An antibody Fv against NusG, mutation by mutation

The surface this antibody covered on the transcription termination/antitermination protein NusG was built around a loop bearing two phenylalanines. On one side lay a helix with charged and polar side chains and a proline–arginine loop, and on the other, strand residues and a proline–glycine turn.

Target sequence: MYKSYKKRWYVLQAFSGFEGRIAQSIREHVKLKKMEKLFGEVMVPSEEVIEIKAGQRKKSEYKFFPGYVLIQMIMNESSWHLVRSIPRVLGFIGGTPDRPLPITDQEVNTIINKLKQVGDKPRPKTLFEPGETVRVNDGPFSDFNGIVEEVDYEKNRLKVSVSIFGRSTPVELDFSQVKKN

Starting Fv: VH: DVQLQESGPSLVKPSQTLSLTCSVTGDSITRGHWSWIRKFPGNRLEYMGYVYQLGNTGYNPSLKSRISITRDTSKNQYYLDLNSVTTEDTATYYCANIASGYWGQGTLVTVSA VL: DIVLTQSPATLSVTPGNSVSLSCRASQSVLDWLHWYQQKSHESPRLLIKFASESVSGIPSRFSGSGSGTDFTLSINSVETEDFGMYFCQQLSGTPITFGGGTKLEIK

The two are predicted to dock like this:
């Protein structure tokens, strides 16, 4: 079992559609087991989006990483077991099953900054936005999801960070090479 | 709107492999969990398993030696293979996304000599 | 496996009356319990998620309550389109399991 002496960020693979409930269950179990000193934030990266459907404005939630939950924790056997005991948590992402690899500070900061922006105001849905999850439909990363980092509307190009379990690979793509989720 | 549709044979002989296809429209099978569930005569439901968004799977332990769930993302389809069937495998088979609550219409598969 | 026991097996009701359907789990499933309706020759329809959370497009006469091992689906003023089978589903344990169902029929 990998052991950490400071709180680091980890990625949990979770049942898609249950991310919010899982995050809440983790927070509740941490309090119940009196393990608050081993845990920090638990978050499901999302933003509130205003959509227009049938001429009506609707608020909805867009998840940046569907099927994943981010958790700040000191990694040891007891904290690992608490997390693994939560319903519909499939495991930690990255490293090995008994040595989960934390995500980098740069990846965490990118996500946290996007959450701060969303907290200020809802944004209208556009063609593409920084922080939006897209599916790559052409090239070597076809069928993988990525996060739009930058959008160039003049050249119709995207800078997309394709994340495969803690590995972030920036790729420049044309708008035609991706689909919105 | 998301639609799921089961297809495959309605009759399978004992000891053969039951193979079904789920065709999905309105969403990509590369996102979320895509499940197979069956309903036996007498209204008993059994969760069989899923394929997850990167292709990994989870199976009901009672079926683990016989079940395989696979997918073809280019066709937006996922599949059920159940090996070595017996008459006790006669059921209506559903494909479903349980998080969204969308189910297919179901297909009855009869296992008979 | 977590066993979900639904009672009664059959419930006869006159339209306009209210009913309650029971689902009991063999061990705690917290509030990780869904309710489904299934009419003849149709696929299951999600009514209630996480014991008590409403689902968009479901009439407000359907409500759920309970946590742990004891759960109730309530239907206020049953309508003729409500007749059919009702199933509970737990998502806390592995494997996911379903109750045996309650048939709601016209009296």
């Amino acid at each position: 079992m990998y052991k950490s002496y400071k709180k680091r960020w980890y990625v949990l693979q979770a049942f898609s559609g249950f991310e919010g409930r899982i995050a809440q269950s983790i927070r509740e179990h941490v309090k119940l087991k009196k393990m608050e000193k081993l845990f920090g934030e638990v978050m499901v990266p999302s933003e509130e989006v205003i959509e227009i459907k049938a001429g009506q404005r609707k608020k909805s939630e867009y998840k940046f990483f569907p099927g994943y939950v981010l958790i700040q924790m000191i990694m040891n056997e007891s904290s690992w077991h608490l997390v693994r005991s939560i319903p519909r948590v499939l495991g930690f992402i990255g490293g090995t099953p008994d040595r989960p690899l934390p995500i980098t500070d740069q990846e965490v900061n990118t996500i946290i900054n996007k959450l701060k922006q969303v907290g200020d105001k809802p944004r209208p849905k556009t063609l593409f936005e920084p922080g939006e999850t897209v599916r790559v439909n052409d090239g070597p990363f076809s069928d993988f999801n990525g996060i739009v980092e930058e959008v160039d509307y003049e050249k119709n190009r995207l800078k997309v960070s394709v994340s495969i379990f803690g590995r972030s690979t920036p790729v420049e793509l044309d708008f035609s090479q991706v689909k919105k989720n | 709107d998301v639609q799921l549709q089961e297809s495959g044979p309605s009759l399978v002989k004992p000891s053969q492999t039951l193979s079904l296809t789920c065709s999905v429209t309105g969403d990509s099978i590369t996102r979320g969990h895509w499940s197979w569930i069956r309903k036996f005569p007498g209204n008993r439901l059994e969760y069989m398993g899923y394929v997850y968004q990167l292709g990994n799977t989870g199976y009901n332990p009672s079926l683990k030696s016989r079940i395989s769930i696979t997918r073809d993302t280019s066709k937006n389809q996922y599949y059920l293979d159940l090996n070595s069937v017996t008459t006790e495998d006669t059921a209506t088979y559903y494909c479903a996304n349980i998080a969204s609550g969308y189910w297919g219409q179901g297909t009855l598969v009869t296992v008979s000599a | 496996d977590i066993v979900l026991t639904q009672s009664p097996a059959t419930l006869s009701v006159t339209p306009g009356n209210s009913v309650s359907l029971s689902c009991r789990a063999s061990q705690s499933v917290l509030d990780w319990l869904h309710w489904y309706q299934q009419k003849s020759h149709e696929s299951p329809r999600l009514l209630i998620k996480f014991a008590s959370e409403s689902v968009s497009g479901i009439p407000s006469r359907f409500s759920g309550s309970g946590s742990g091992t004891d759960f109730t689906l309530s239907i206020n003023s049953v309508e003729t389109e409500d007749f059919g089978m009702y199933f509970c589903q737990q998502l806390s344990g592995t494997p996911i399991t379903f109750g045996g169902g309650t048939k709601l029929e016209i009296k």

Numbering runs sequentially along each chain. Antibody residues are marked heavy or light, and all others belong to the target. No affinity was measured, and every structure and binding outcome here is a computed prediction.

At the start, the heavy chain covered target Q13 through S16 and reached P66. The light chain covered R21, I22 and H29 on the helix, along with P87 and R88, and both chains met at F18. A script chose the mutations, and each variant was built from the current lead and compared with it.

(1) Judged against the starting design, heavy H33→T with heavy Q53→H conferred improved predicted binding. In CDR-H1, the smaller threonine kept the packing on target F15 and the hydrogen bond to the S16 backbone, though it stopped packing on S16. Neighbouring heavy G32 added a backbone hydrogen bond to S16. In CDR-H2, histidine kept glutamine's bond to the P66 backbone and also packed on that proline. A closer fit to both loops may explain the gain, and the pair was carried forward as the current lead.

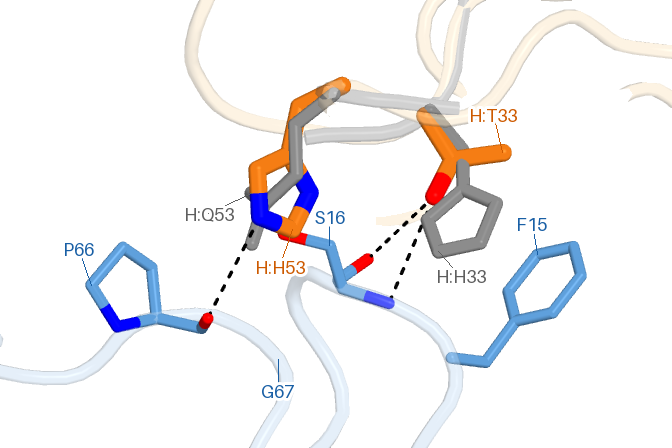
Heavy H33→T and Q53→H near target F15, S16, P66 and G67, with the old binder laid onto the new pose, old side chains gray, new ones orange and target residues blue. Each close-up shows one of several predicted models, with close polar atoms joined by dashes; the discussion ignores those that don't recur across predictions.

(2) With light S92→E and light I96→W, predicted binding deteriorated sharply. In CDR-L3, the serine had packed on target P87 and the isoleucine had grazed R88. The variant could not be placed reliably, so its contacts were unknown. A new charge or a bulky indole may have disturbed this loop's fit, and the lead was kept.

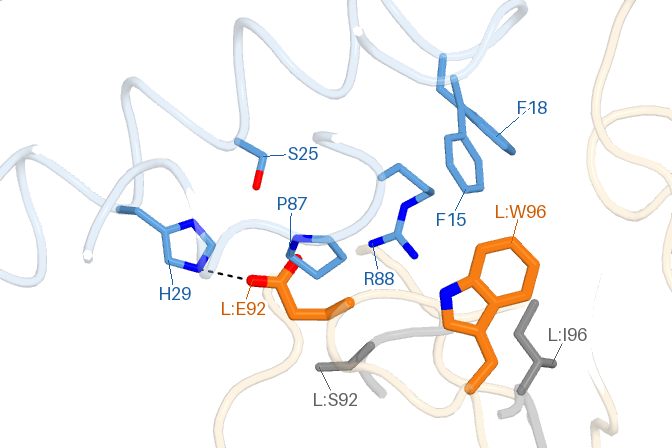
Light S92→E and I96→W, with target residues including F18, P87 and R88.

(3) For heavy R31→K, heavy Y52→N and light S92→L, the computation gave much weaker binding and no trustworthy binding mode. Heavy R31 had rested on target Y62, and light S92 on P87. Heavy Y52 had done far more, packing along Q13 to S16 and on G67 while hydrogen-bonding to the backbones of A14 and G67. Asparagine cannot cover that area, making it the likeliest cause among the three. The lead stood.

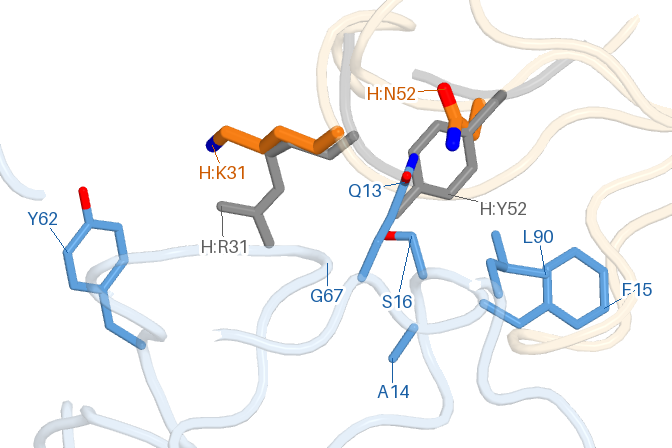
Heavy Y52→N and R31→K, with target residues including Q13 to S16, Y62 and G67.

(4) As for heavy H53→G with light L91→P, the Fv was predicted to bind worse, and the pair was dropped. Glycine gave up both the packing and the hydrogen bond at target P66. Proline, in CDR-L3, retained leucine's packing on F18 and its backbone bond to R88, but the pose shifted. Light L30 left P87, light W32 left I22, and a backbone bond to S16 passed from heavy G32 to T33. Either the lost histidine or the stiffened loop could have been responsible.

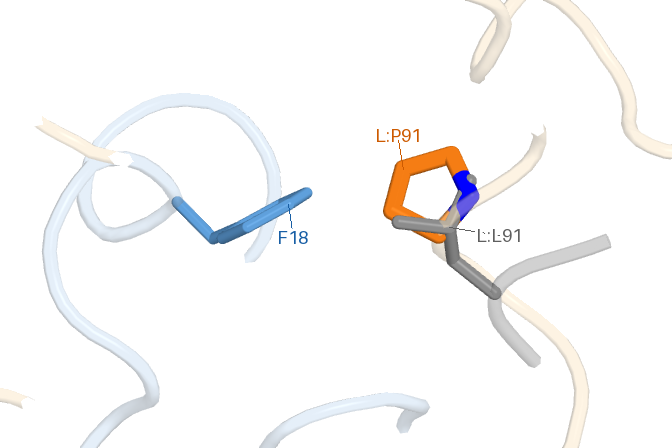
Light L91→P beside target F18.

(5) The variant with heavy T33→G and light S92→R behaved, in the model, much like the current lead and did not replace it. Glycine lost the F15 packing and only brushed target S16, and the heavy G32 bond disappeared. Arginine kept the P87 contact and added a backbone hydrogen bond to R88. Meanwhile heavy Y52 moved a hydrogen bond from A14 to S16, heavy H53 took over its packing on Q13, and heavy Y50 reached L90. Gains and losses apparently balanced.

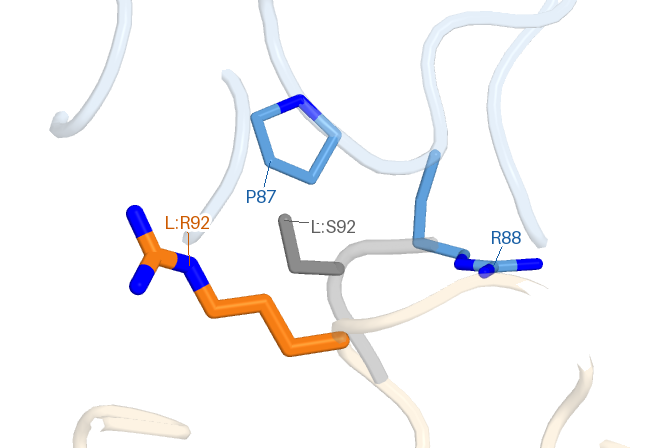
Light S92→R beside target P87 and R88.

(6) Against the target, heavy L54→F with light F50→W made for a worse predicted binder and was set aside. Phenylalanine barely reached target Y68, where leucine had packed. In CDR-L2, tryptophan still lay on F18 and R21, but heavy A99 in CDR-H3 lost its contact with F18. The larger ring may have altered how the two chains shared that side chain.

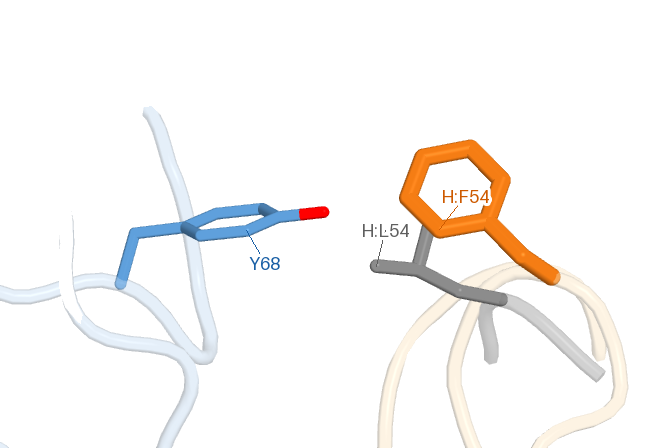
Heavy L54→F near target Y68, with the old binder laid onto the new pose.

(7) Relative to the current lead, heavy L54→K, G55→A and A99→F conferred greatly diminished predicted binding, with no dependable pose. Heavy L54 had packed on target Y68, and heavy G55 had made no lasting contact. Heavy A99 had sat against G17 and F18. Because glycine has no side chain, a partner there lies close to the target backbone, where a phenyl ring plausibly lacked room. None of the three was kept.

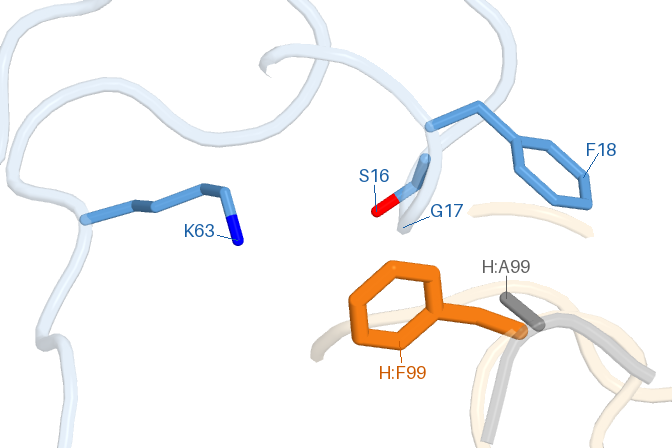
Heavy A99→F near target S16, G17, F18 and K63, with the variant laid onto the earlier design's pose.

(8) With heavy L54→V, light D31→K and light L91→D, expected binding fell steeply, and again no convincing complex emerged. Valine shortened the side chain that had met target Y68. Lysine put a positive charge where aspartate had formed a salt bridge with R21, and the new aspartate put a negative charge where leucine had packed on F18. Charge repulsion and the cost of burying a carboxylate were both plausible causes. The lead was unchanged.

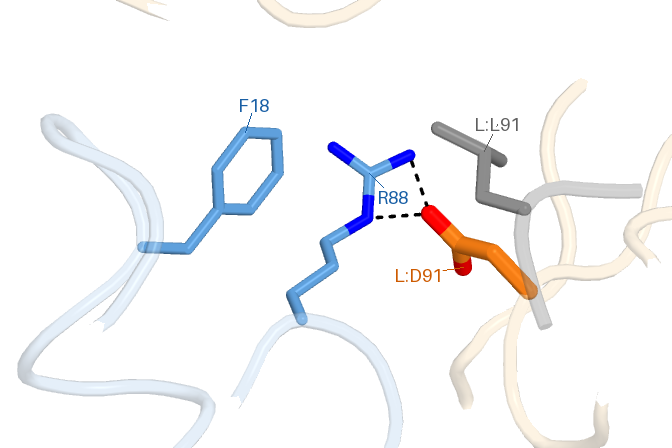
Light L91→D near target F18 and R88.

(9) Computed binding for heavy G55→A with light E53→K was essentially unaltered, so the lead remained. Heavy position 55 made no persistent contact with either residue. Light E53 had only grazed target R21 in the lead, and lysine made no stable contact. Charge reversal seemed tolerable at this edge, and the result suggested that heavy G55→A was not the main problem in variant 7.

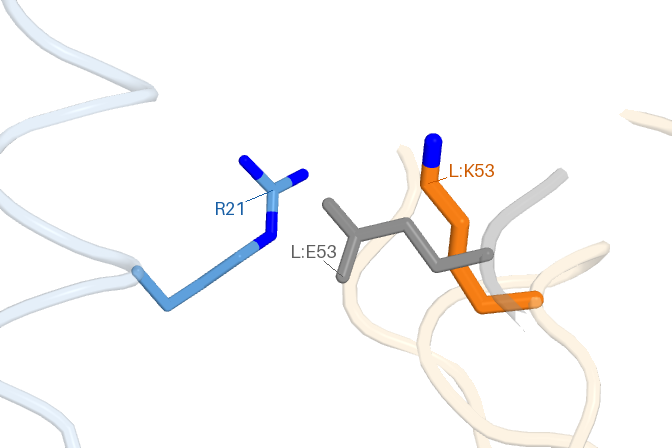
Light E53→K near target R21.

(10) As for heavy G55→W with heavy A99→L, the Fv ended up binding worse in the prediction, and neither mutation was retained. Leucine still packed on target G17 and F18. Tryptophan reached K159, outside the original site, while heavy L54 met V171 and E172 and heavy H53 touched S16. However, heavy Y52 lost its Q13 packing and its bonds to the A14 and G67 backbones. The new peripheral contacts apparently did not repay that loss.

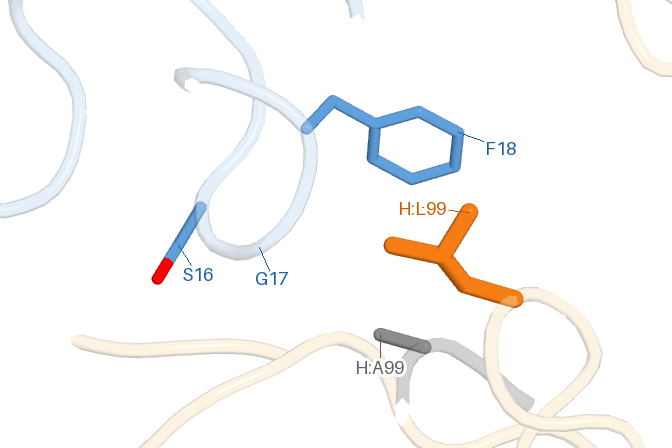
Heavy A99→L beside target S16, G17 and F18.

(11) The variant carrying heavy L54→I, light F50→Y and light L91→M was modelled as a compromised binder and left behind. Isoleucine moved from target Y68 to K159 and P170, and methionine preserved leucine's contacts with F18 and R88. Tyrosine kept R21 but lost F18, while heavy Y52 lost Q13 and its G67 bond. New contacts appeared, including light W32 with S25 and light L30 with H29, but the losses at the centre probably mattered more.

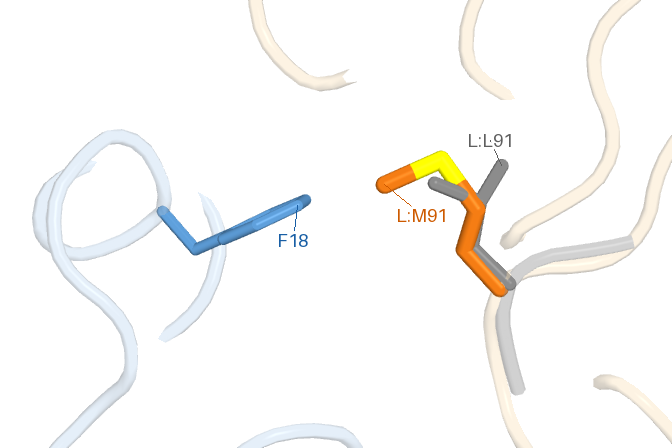
Light L91→M beside target F18.

(12) Against the target, heavy Y52→W with heavy L54→F left predicted binding about the same, and the lead stayed. Tryptophan packed on target Q13, G67 and Y68 and kept the A14 backbone bond, although it lost the G67 bond and the packing on A14 to S16. Phenylalanine packed on Y68, as leucine had. A second large aromatic thus seemed workable at heavy 52, and the tolerance of heavy F54 here pointed toward light F50→W as the liability in variant 6.

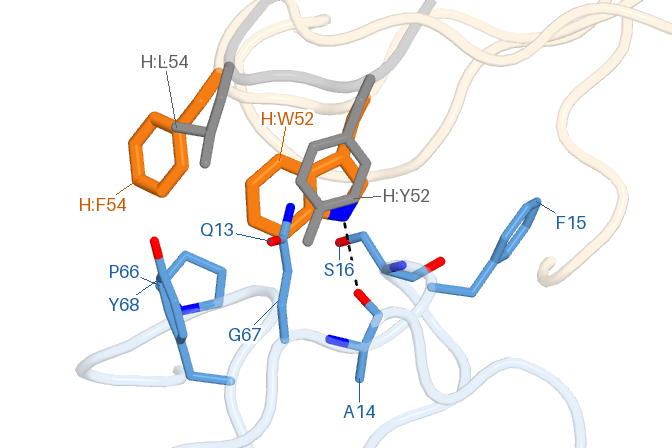
Heavy Y52→W and L54→F, with target Q13 to S16 and P66 to Y68.

(13) Compared with the current lead, light L30→E with light P95→L conferred improved predicted binding. In CDR-L1, glutamate exchanged leucine's packing on target P87 for a hydrogen bond to H29, a fitting polar partner. Light L95 only brushed R88, which proline had not steadily touched, but neighbouring light T94 now bonded to R88 through its backbone. Light W32 lost I22, and light S92 lost P87. The new H29 bond or a more flexible CDR-L3 may have supplied the benefit, and both mutations entered the lead.

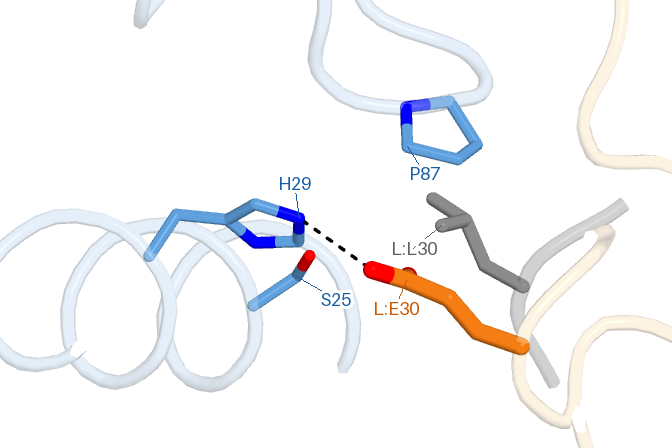
Light L30→E with target S25, H29 and P87.

(14) With heavy T30→I, heavy L54→N and light D31→Y, modelled binding improved over the new lead. Tyrosine replaced the salt bridge to target R21 with packing on that arginine and a hydrogen bond to E28, a good use of both ring and hydroxyl. Heavy T30 had grazed E172, and isoleucine had no regular partner. Heavy L54 had by then lain against K159, P170 and V171, whereas asparagine merely brushed Q13. Heavy T33 gained a hydrogen bond to S16, and heavy H53 traded its P66 bond for packing on Y68. All three mutations were carried forward, their separate contributions unresolved.

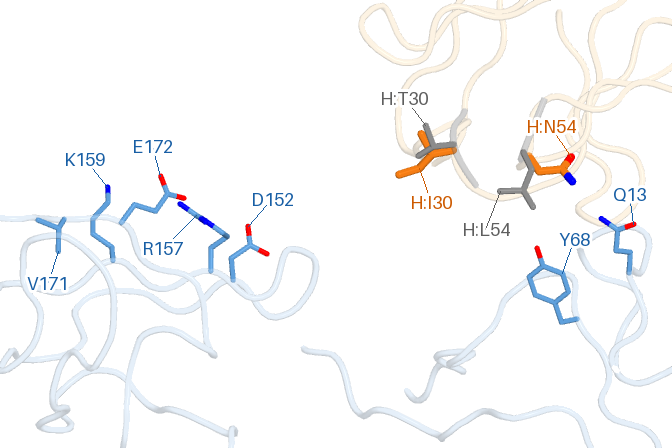
Heavy L54→N and T30→I, with target residues including Q13, Y68, K159, V171 and E172.

(15) For heavy Y52→D, light E30→L and light I96→V, the computed result was far weaker binding. Aspartate held none of tyrosine's contacts with target Q13, A14, G67 and L90. Leucine returned to P87 at the cost of the H29 bond, and the shorter valine hardly reached R88. Heavy G32 and H53 recovered bonds to S16 and P66, but heavy T33 lost its added S16 bond and heavy H53 left Y68. As in variant 3, losing the aromatic ring was the leading suspect, and the lead was retained.

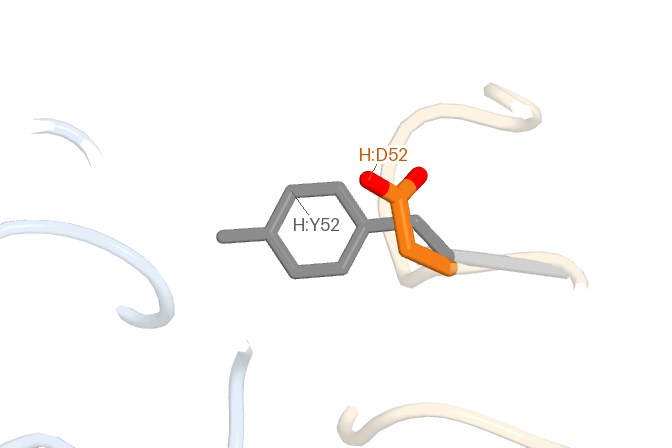
Heavy Y52→D, with the old binder laid onto the new pose and no target residue close enough to be drawn.

The best design overall was variant 14, predicted with a confident interface to bind far better than the start. It carried heavy T30→I, H33→T, Q53→H and L54→N, and light L30→E, D31→Y and P95→L.

Final Fv: VH: DVQLQESGPSLVKPSQTLSLTCSVTGDSIIRGTWSWIRKFPGNRLEYMGYVYHNGNTGYNPSLKSRISITRDTSKNQYYLDLNSVTTEDTATYYCANIASGYWGQGTLVTVSA VL: DIVLTQSPATLSVTPGNSVSLSCRASQSVEYWLHWYQQKSHESPRLLIKFASESVSGIPSRFSGSGSGTDFTLSINSVETEDFGMYFCQQLSGTLITFGGGTKLEIK

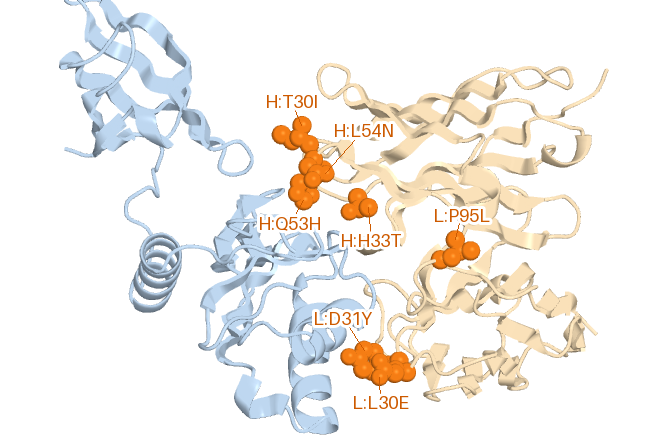
The whole final complex, with the target pale blue, the binder pale orange and side chains that differ from the start shown as orange spheres.

Since mutations always came in groups, preferences at single positions remained inferences. On the heavy side, the predictions favored a large aromatic at heavy 52, able to cover target Q13 and hydrogen-bond to the backbone at A14. Threonine at heavy 33 suited F15 and S16, and histidine at heavy 53 suited G67 and Y68. Around target F18 they favored the original hydrophobic set of heavy A99 and light W32, F50 and L91, and every variant that altered heavy 99, light 50 or light 91 fared worse.

Along the helix, the predictions favored tyrosine at light 31 for target R21 and E28, and glutamate at light 30 for H29. Target R88 was held by backbone hydrogen bonds from light 91, 93 and 94, with isoleucine at light 96 packed against it. The changes to avoid were small polar residues at heavy 52, added bulk or charge beside F18, and peripheral contacts gained at the expense of the central ones.